Client: The target is the bacterial transcription antitermination protein NusB: MAEGQPHKRHWSRRLALQSLYQWQLAGHSADELLEQFSGDENWAKVDQDYFEELLRESINHARELTDILTTYVEGSATRVGPIEKAILLYAIYEMLYKHEIPKEVVISEAVILCKKFGSDGGYKLINAVLDQVPRKPLD

My starting antibody Fv is: VH: EVQLVESGGGLVQPGGSLRLSCAASGFTIIKYDMHWVRQAPGKGLEWVAYINAMLRVSSYADSVKGRFTISADTSKNTAYLQMNSLRAEDTAVYYCARSTEEGLLPIGFAYWGQGTLVTVSS VL: DIQMTQSPSSLSASVGDRVTITCRASQSAYDELAWYQQKPGKAPKLLIYSASTLQSGVPSRFSGSGSGTDFTLTISSLQPEDFATYYCQQDLIHPYTFGQGTKVEIK

In silico complex, binder last:
Amino acid sequence: MAEGQPHKRHWSRRLALQSLYQWQLAGHSADELLEQFSGDENWAKVDQDYFEELLRESINHARELTDILTTYVEGSATRVGPIEKAILLYAIYEMLYKHEIPKEVVISEAVILCKKFGSDGGYKLINAVLDQVPRKPLD
Amino acid sequence: EVQLVESGGGLVQPGGSLRLSCAASGFTIIKYDMHWVRQAPGKGLEWVAYINAMLRVSSYADSVKGRFTISADTSKNTAYLQMNSLRAEDTAVYYCARSTEEGLLPIGFAYWGQGTLVTVSS
Amino acid sequence: DIQMTQSPSSLSASVGDRVTITCRASQSAYDELAWYQQKPGKAPKLLIYSASTLQSGVPSRFSGSGSGTDFTLTISSLQPEDFATYYCQQDLIHPYTFGQGTKVEIK
């Protein structure tokens, strides 16, 4: 997180959520999604390089990230909705590859987005999954 | 032109039920977060619930959780608030509201209905 | 939950005065704050969203500032039609709580 600009990384994660949601449902490419949001009135609020990283890396690692997600929710009666999935994809990427971001920050930012865009109680799934994800890539 | 029209308010006894409707025109409700906000007589605004019909996501204020259910009928372009186990403190004008932008970038409530009064009294 | 506390609860001012209303959040709401105007018997009207962005059609005498926990609505030159109650609202997380309101009365 950049010093003195905690809101810019929140906006990066928020746009990553929106982009990964659209990618899941419509199959838009990372390039299409970056172009779409570069014209958004909120673009100046975004840490734009970080948004690009989250979007591209989440898509590039989507199989790995989805496999991890599936492992931690296997056997659960609760289905993972597209909002929670989009949050978990970028947040698992942060857990595995962004060691400079404290675990507590990764989790708290993901919970904020779930409490903004998700259903009641969805944050419990976010907590449960992210608390168990290791702080290093699976290799 | 965007319009929201609430209906279904009235007088109901404690423990009773009521269903409010929010008929929308000038936009398609499936594209936006739809909210209910209430205001007790002489009091401030209280957010009650929202639904995003496309995502099948909803959330409620603690004061109504378990008693109220928000829903949408996209074929009728109408949102609903089913209110069960009503209490005196649920007495309020209930407003339907829509977010400023569609999708996952909702910002503020730019559009409001004129409200429908619910009175819970013996 | 994020609690929103407005100050003052009411104020009296003359036409032409600069009016400032503050809103404090119990924890950071980042820049996810909206301001509404409500006149008696009417639905609220959105003035400001994202802490400082002026809603379309709102006169430029209204401005918003702040981030984190402290937010301010300013009316640079109060007009007779600005007699109303003003509410802040955080929309960072559910429930999207409102402040208790500030009633602005024209002297």

How does it sit?

Consultant: All structures and binding changes here are computed, with no measurement to confirm them. Numbering runs sequentially along each chain. Antibody residues are marked heavy or light, and the rest are the target's.

Heavy L104, in CDR-H3, rests against Q18, Y21, I83 and F117, while CDR-H2 follows the loop from G118 to D120. In CDR-L1, light Y30 lies along H7, H10, E109 and I112, and light E32 pairs with R14 and K116. CDR-L3 meets I112, K115 and K116.

Client: What's the likely effect of L to I at heavy position 104, L to T at heavy 105, Y to F at light 30 and D to E at light 31?

Consultant: Likely a large loss in binding. Heavy I104 no longer reaches Y21 or I83, and light F30 lacks the hydroxyl that bonded to E109. Light E31 trades W11 and K45 for H7. New backbone bonds from heavy 104 and 105 apparently cannot compensate.

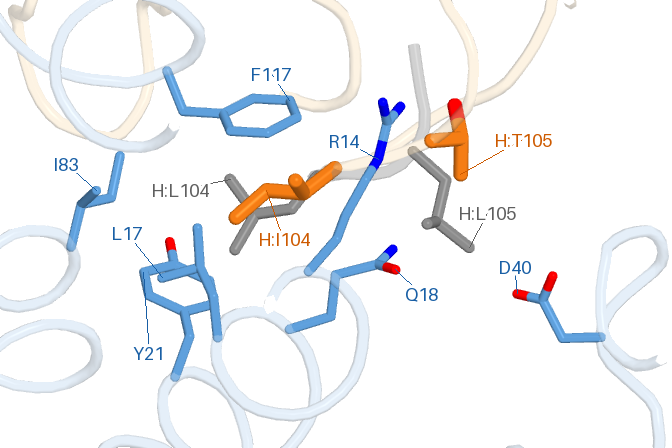
Heavy L104I and L105T near R14, Q18, Y21 and F117, with old side chains gray, new ones orange and target residues blue. These views use one predicted model apiece and draw its polar contacts as dashes; some don't hold up in repeat predictions, and the text doesn't count them.

Client: Do L to S at heavy 55, S to A at heavy 58, L to I at heavy 104 and D to N at light 31 compromise recognition?

Consultant: Yes, predicted recognition suffers badly. Heavy 55 and 104 both lose their hold on Y21 and I83, heavy 58 loses its backbone bonds to S119 and D120, and uncharged light N31 gives up the K45 salt bridge. Any of these could contribute.

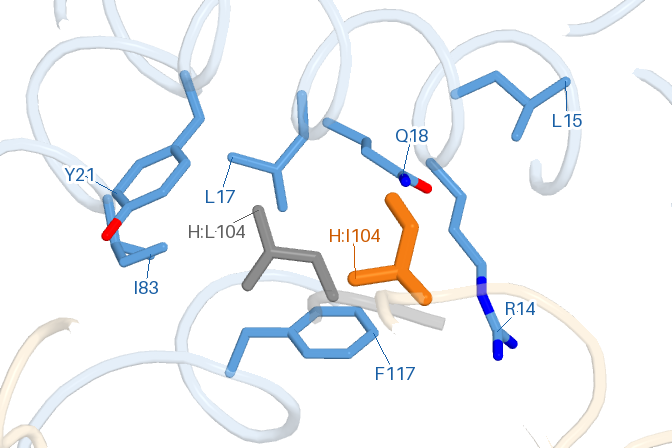
Heavy L104I near L17, Q18, Y21, I83 and F117.

Client: Do L to N at heavy 55, L to I at heavy 104, E to S at light 32 and Y to F at light 96 do anything to binding?

Consultant: Not really, the prediction is about neutral. Heavy I104 loses steady contact, heavy N55 keeps only Y21, light S32 replaces two salt bridges with a hydrogen bond to R14, and light F96 merely leans on K116. Heavy L105 picks up L15, but the contacts don't explain this tolerance.

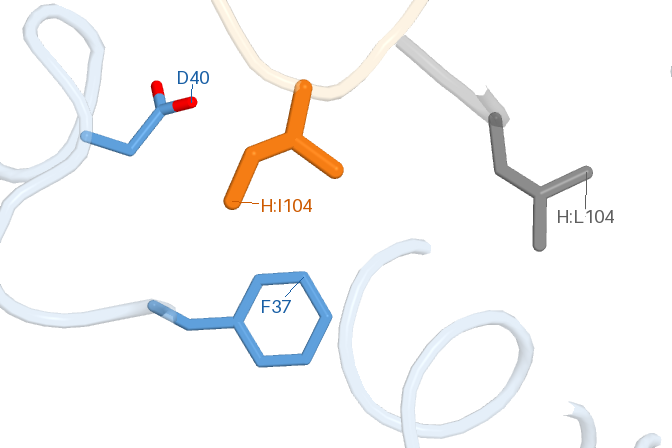
Heavy L104I near F37 and D40, with the old binder overlaid on the new pose.

Client: What's the likely effect of four heavy mutations: V to T at 57, G to T at 103, I to E at 107 and F to L at 109?

Consultant: Likely a gain, and this variant becomes the running best. Where heavy I107 only grazed N42, glutamate hydrogen-bonds to it and forms a salt bridge with R14. That charge pairing is a plausible cause, though not isolated. Heavy T57 stays against G118, and the other two make no steady contact.

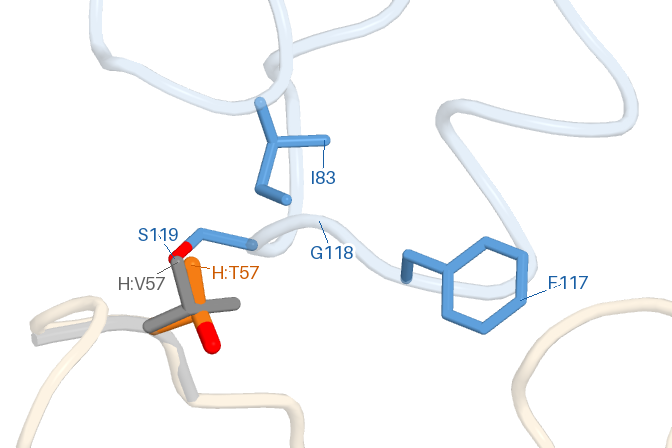
Heavy V57T near F117, G118 and S119.

Client: Does L to T at heavy 104, alone, compromise recognition?

Consultant: Yes, severely, in the prediction. Threonine keeps Q18 and adds a backbone bond to R14, but abandons Y21, I83 and F117. It is probably too short and polar for this largely hydrophobic patch.

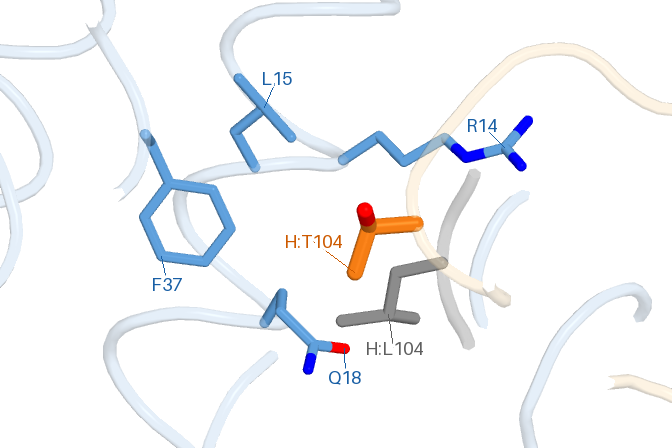
Heavy L104T near R14, L15, Q18 and F37, with the old binder overlaid on the new pose.

Client: Does I to Q at light 93 do anything to binding?

Consultant: Yes, it is predicted to strengthen it, giving a new running best. Glutamine lets go of I112 but stays against K115. Nearby, light H94 gains contact with K116, and light Y96 shifts its hydrogen bond from that lysine's backbone to its side chain. A polar residue may suit this lysine-rich edge better.

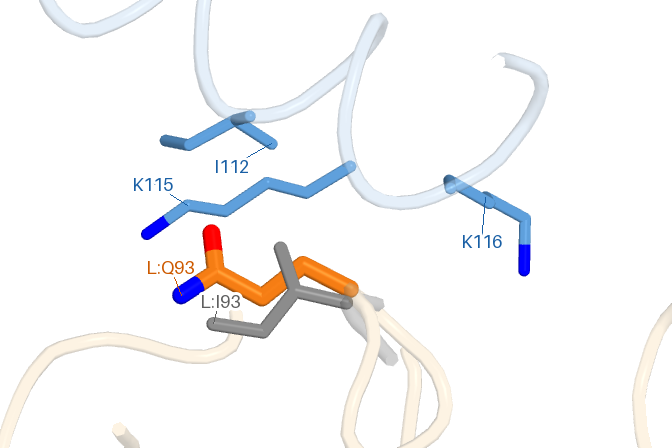
Light I93Q near I112, K115 and K116.

Client: What's the likely effect of T to V at heavy 57, E to I at heavy 107, Y to G at light 30 and T to S at light 53?

Consultant: Likely a large loss, with no reliable pose to inspect. The mutations remove the charge that paired heavy 107 with R14 and the light 30 ring that covered P6, H7, H10 and E109, so I suspect those two.

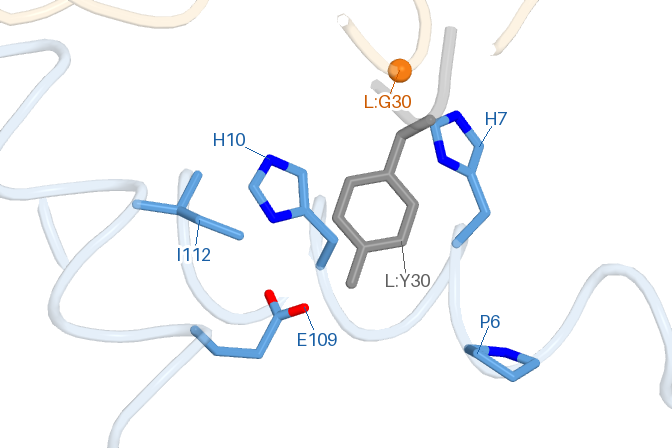
Light Y30G near P6, H7, H10 and E109.

Client: Do P to M at heavy 106, E to S at light 32, H to Y at light 94 and Y to E at light 96 compromise recognition?

Consultant: Yes, the expected loss is large. Heavy M106 gives up proline's contacts with F117 and R14, and light S32 loses H10, R14 and K116. Light Y94 adds a bond to the S119 backbone and light E96 pairs with K116, but a new salt bridge doesn't guarantee a better design.

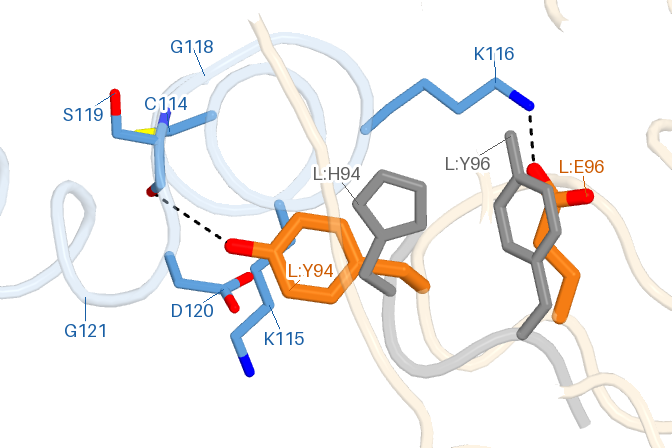
Light H94Y and Y96E near K115, K116 and S119.

Client: Does T to S at heavy 28 do anything to binding?

Consultant: Not really, it's predicted to be neutral. Neither residue at this CDR-H1 position steadily touches the target, so losing a methyl group probably matters little.

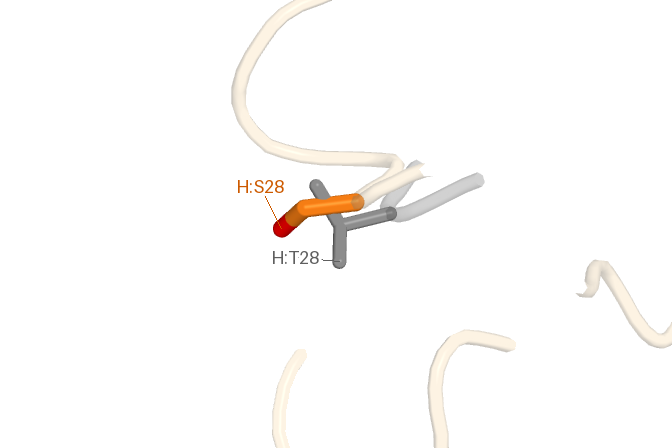
Heavy T28S, with no target residue close enough to draw.

Client: What's the likely effect of M to V at heavy 54, L to V at heavy 55, S to D at heavy 59 and Y to W at light 30?

Consultant: Likely a steep loss, and the modelled placement is uncertain. Heavy S59 bonded to D120, which aspartate could repel. Valine shortens heavy 55's reach toward Y21 and I83, and tryptophan lacks the hydroxyl light Y30 offered E109. These remain guesses.

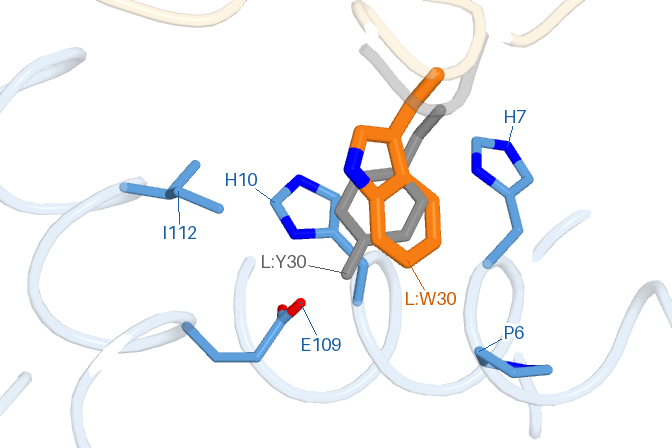
Light Y30W near H7, H10, E109 and I112.

Client: Do M to E at heavy 54, T to V at heavy 57, L to F at heavy 109 and Q to I at light 93 compromise recognition?

Consultant: Yes, predicted recognition falls sharply, with no trustworthy pose. Three mutations restore starting residues, one undoing the helpful light Q93. The fourth puts a charge where heavy M54 brushed Y21, which may be unfavorable, but their effects can't be separated.

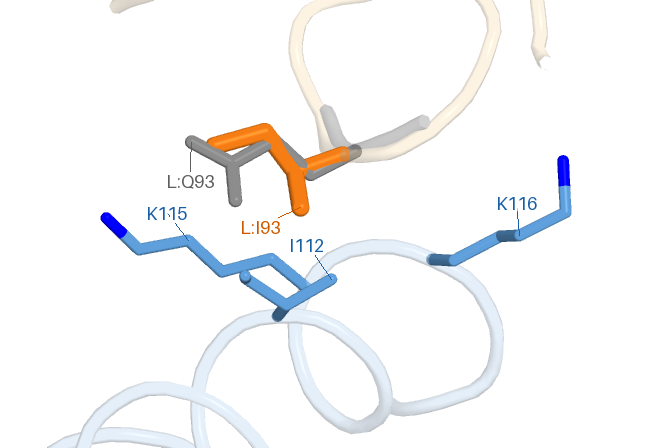
Light Q93I near I112, K115 and K116, with the variant overlaid on the earlier design's pose.

Client: Do L to P at heavy 104, L to I at heavy 105, E to D at light 32 and Y to F at light 49 do anything to binding?

Consultant: Yes, they are predicted to weaken it greatly. Heavy P104 keeps Q18 and Y21 but loses L17, I83 and F117, plausibly the main cost. Light D32 retains both salt bridges but misses H10. Heavy 105 and light 49 remain marginal contacts.

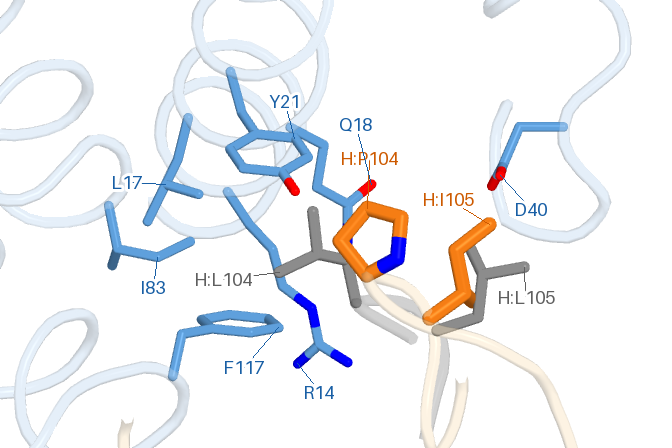
Heavy L104P and L105I near L17, Q18, Y21, I83 and F117.

Client: What's the likely effect of four heavy mutations: N to Q at 52, T to L at 100, E to G at 101 and L to N at 105?

Consultant: Likely a gain, so all four enter the running best. Heavy L105 only skimmed the target, whereas asparagine's amide hydrogen-bonds to E41 and N42. Heavy G101 removes a negative charge near E41, although heavy E107 now sits close to it. Both mutations may help, and the other two make no steady contact.

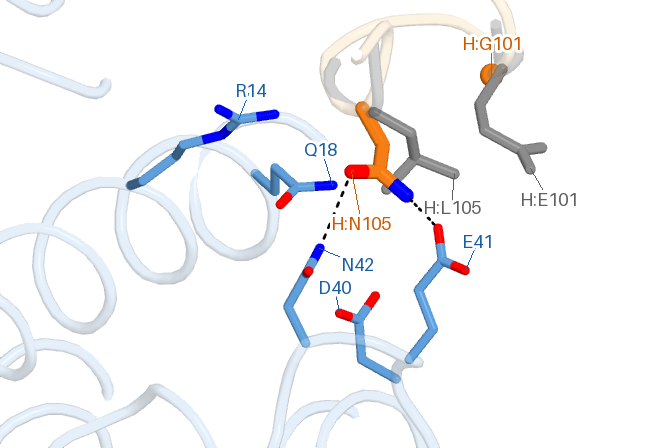
Heavy L105N and E101G near D40, E41 and N42.

Client: Do L to I at heavy 55, S to T at heavy 59, L to K at heavy 104 and Y to K at light 30 compromise recognition?

Consultant: Yes, predicted recognition is far poorer, and the antibody sits differently. Heavy K104 moves to G81, heavy I55 takes over much of its patch, heavy T59 leaves D120 for Q22, and light K30 holds nothing steadily. The cost of burying a charge at heavy 104 may drive the shift.

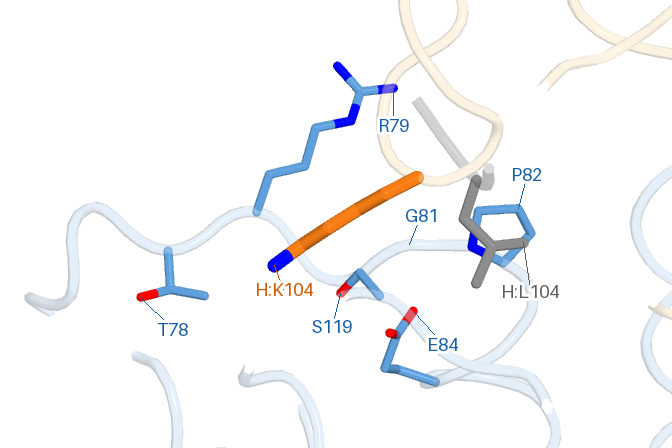
Heavy L104K near R79, G81 and P82, with the old binder overlaid on the new pose.

Client: Do R to Y at heavy 56, L to Y at heavy 104, N to G at heavy 105 and Y to K at light 30 do anything to binding?

Consultant: Yes, computed binding is much weaker. Heavy Y104 misses Y21 and I83, heavy G105 loses the bonds to E41 and N42, and heavy Y56 has no steady partner. Light K30 forms a salt bridge with E109 but surrenders the ring's broad packing, apparently a poor exchange.

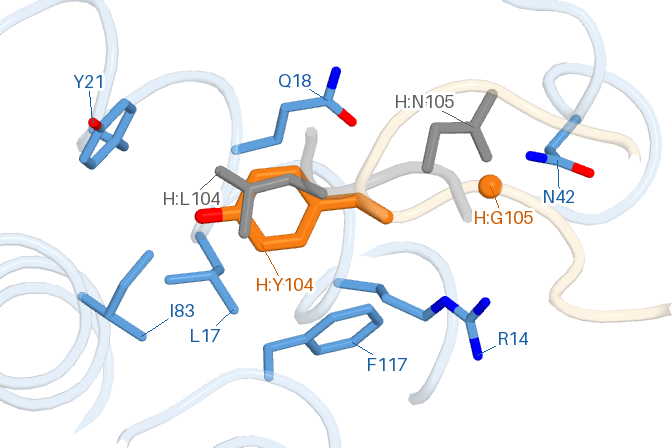
Heavy L104Y and N105G near R14, L17, Y21, N42 and F117.

Client: Which design is best overall?

Consultant: The one carrying heavy Q52, T57, L100, G101, T103, N105, E107 and L109, plus light Q93. It is predicted to bind far better than the start, with a confidently modelled interface.

Its sequence is: VH: EVQLVESGGGLVQPGGSLRLSCAASGFTIIKYDMHWVRQAPGKGLEWVAYIQAMLRTSSYADSVKGRFTISADTSKNTAYLQMNSLRAEDTAVYYCARSLGETLNPEGLAYWGQGTLVTVSS VL: DIQMTQSPSSLSASVGDRVTITCRASQSAYDELAWYQQKPGKAPKLLIYSASTLQSGVPSRFSGSGSGTDFTLTISSLQPEDFATYYCQQDLQHPYTFGQGTKVEIK

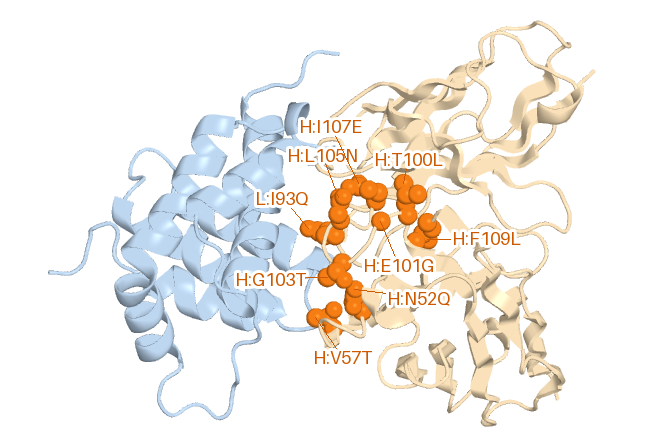
The final complex, with the target pale blue, the binder pale orange and side chains that differ from the start as orange spheres.

Client: So what does this target want?

Consultant: The predictions favor leucine at heavy 104 against L17, Q18, Y21, I83 and F117, flanked by heavy L55 and P106. They favor tyrosine at light 30, combining ring packing with a hydrogen bond to E109. Acids at heavy 107 and light 31 and 32 complement R14, K45 and K116, while heavy 58 to 60 hydrogen-bond along S119 and D120. Amides suit light 93, beside K115, and probably heavy 105, beside E41 and N42.

They disfavor threonine at heavy 104 and, less certainly because mutations came together, proline, lysine or tyrosine there, replacing light Y30, or adding acids to CDR-H2. Above all, avoid trading broad packing for a single polar contact.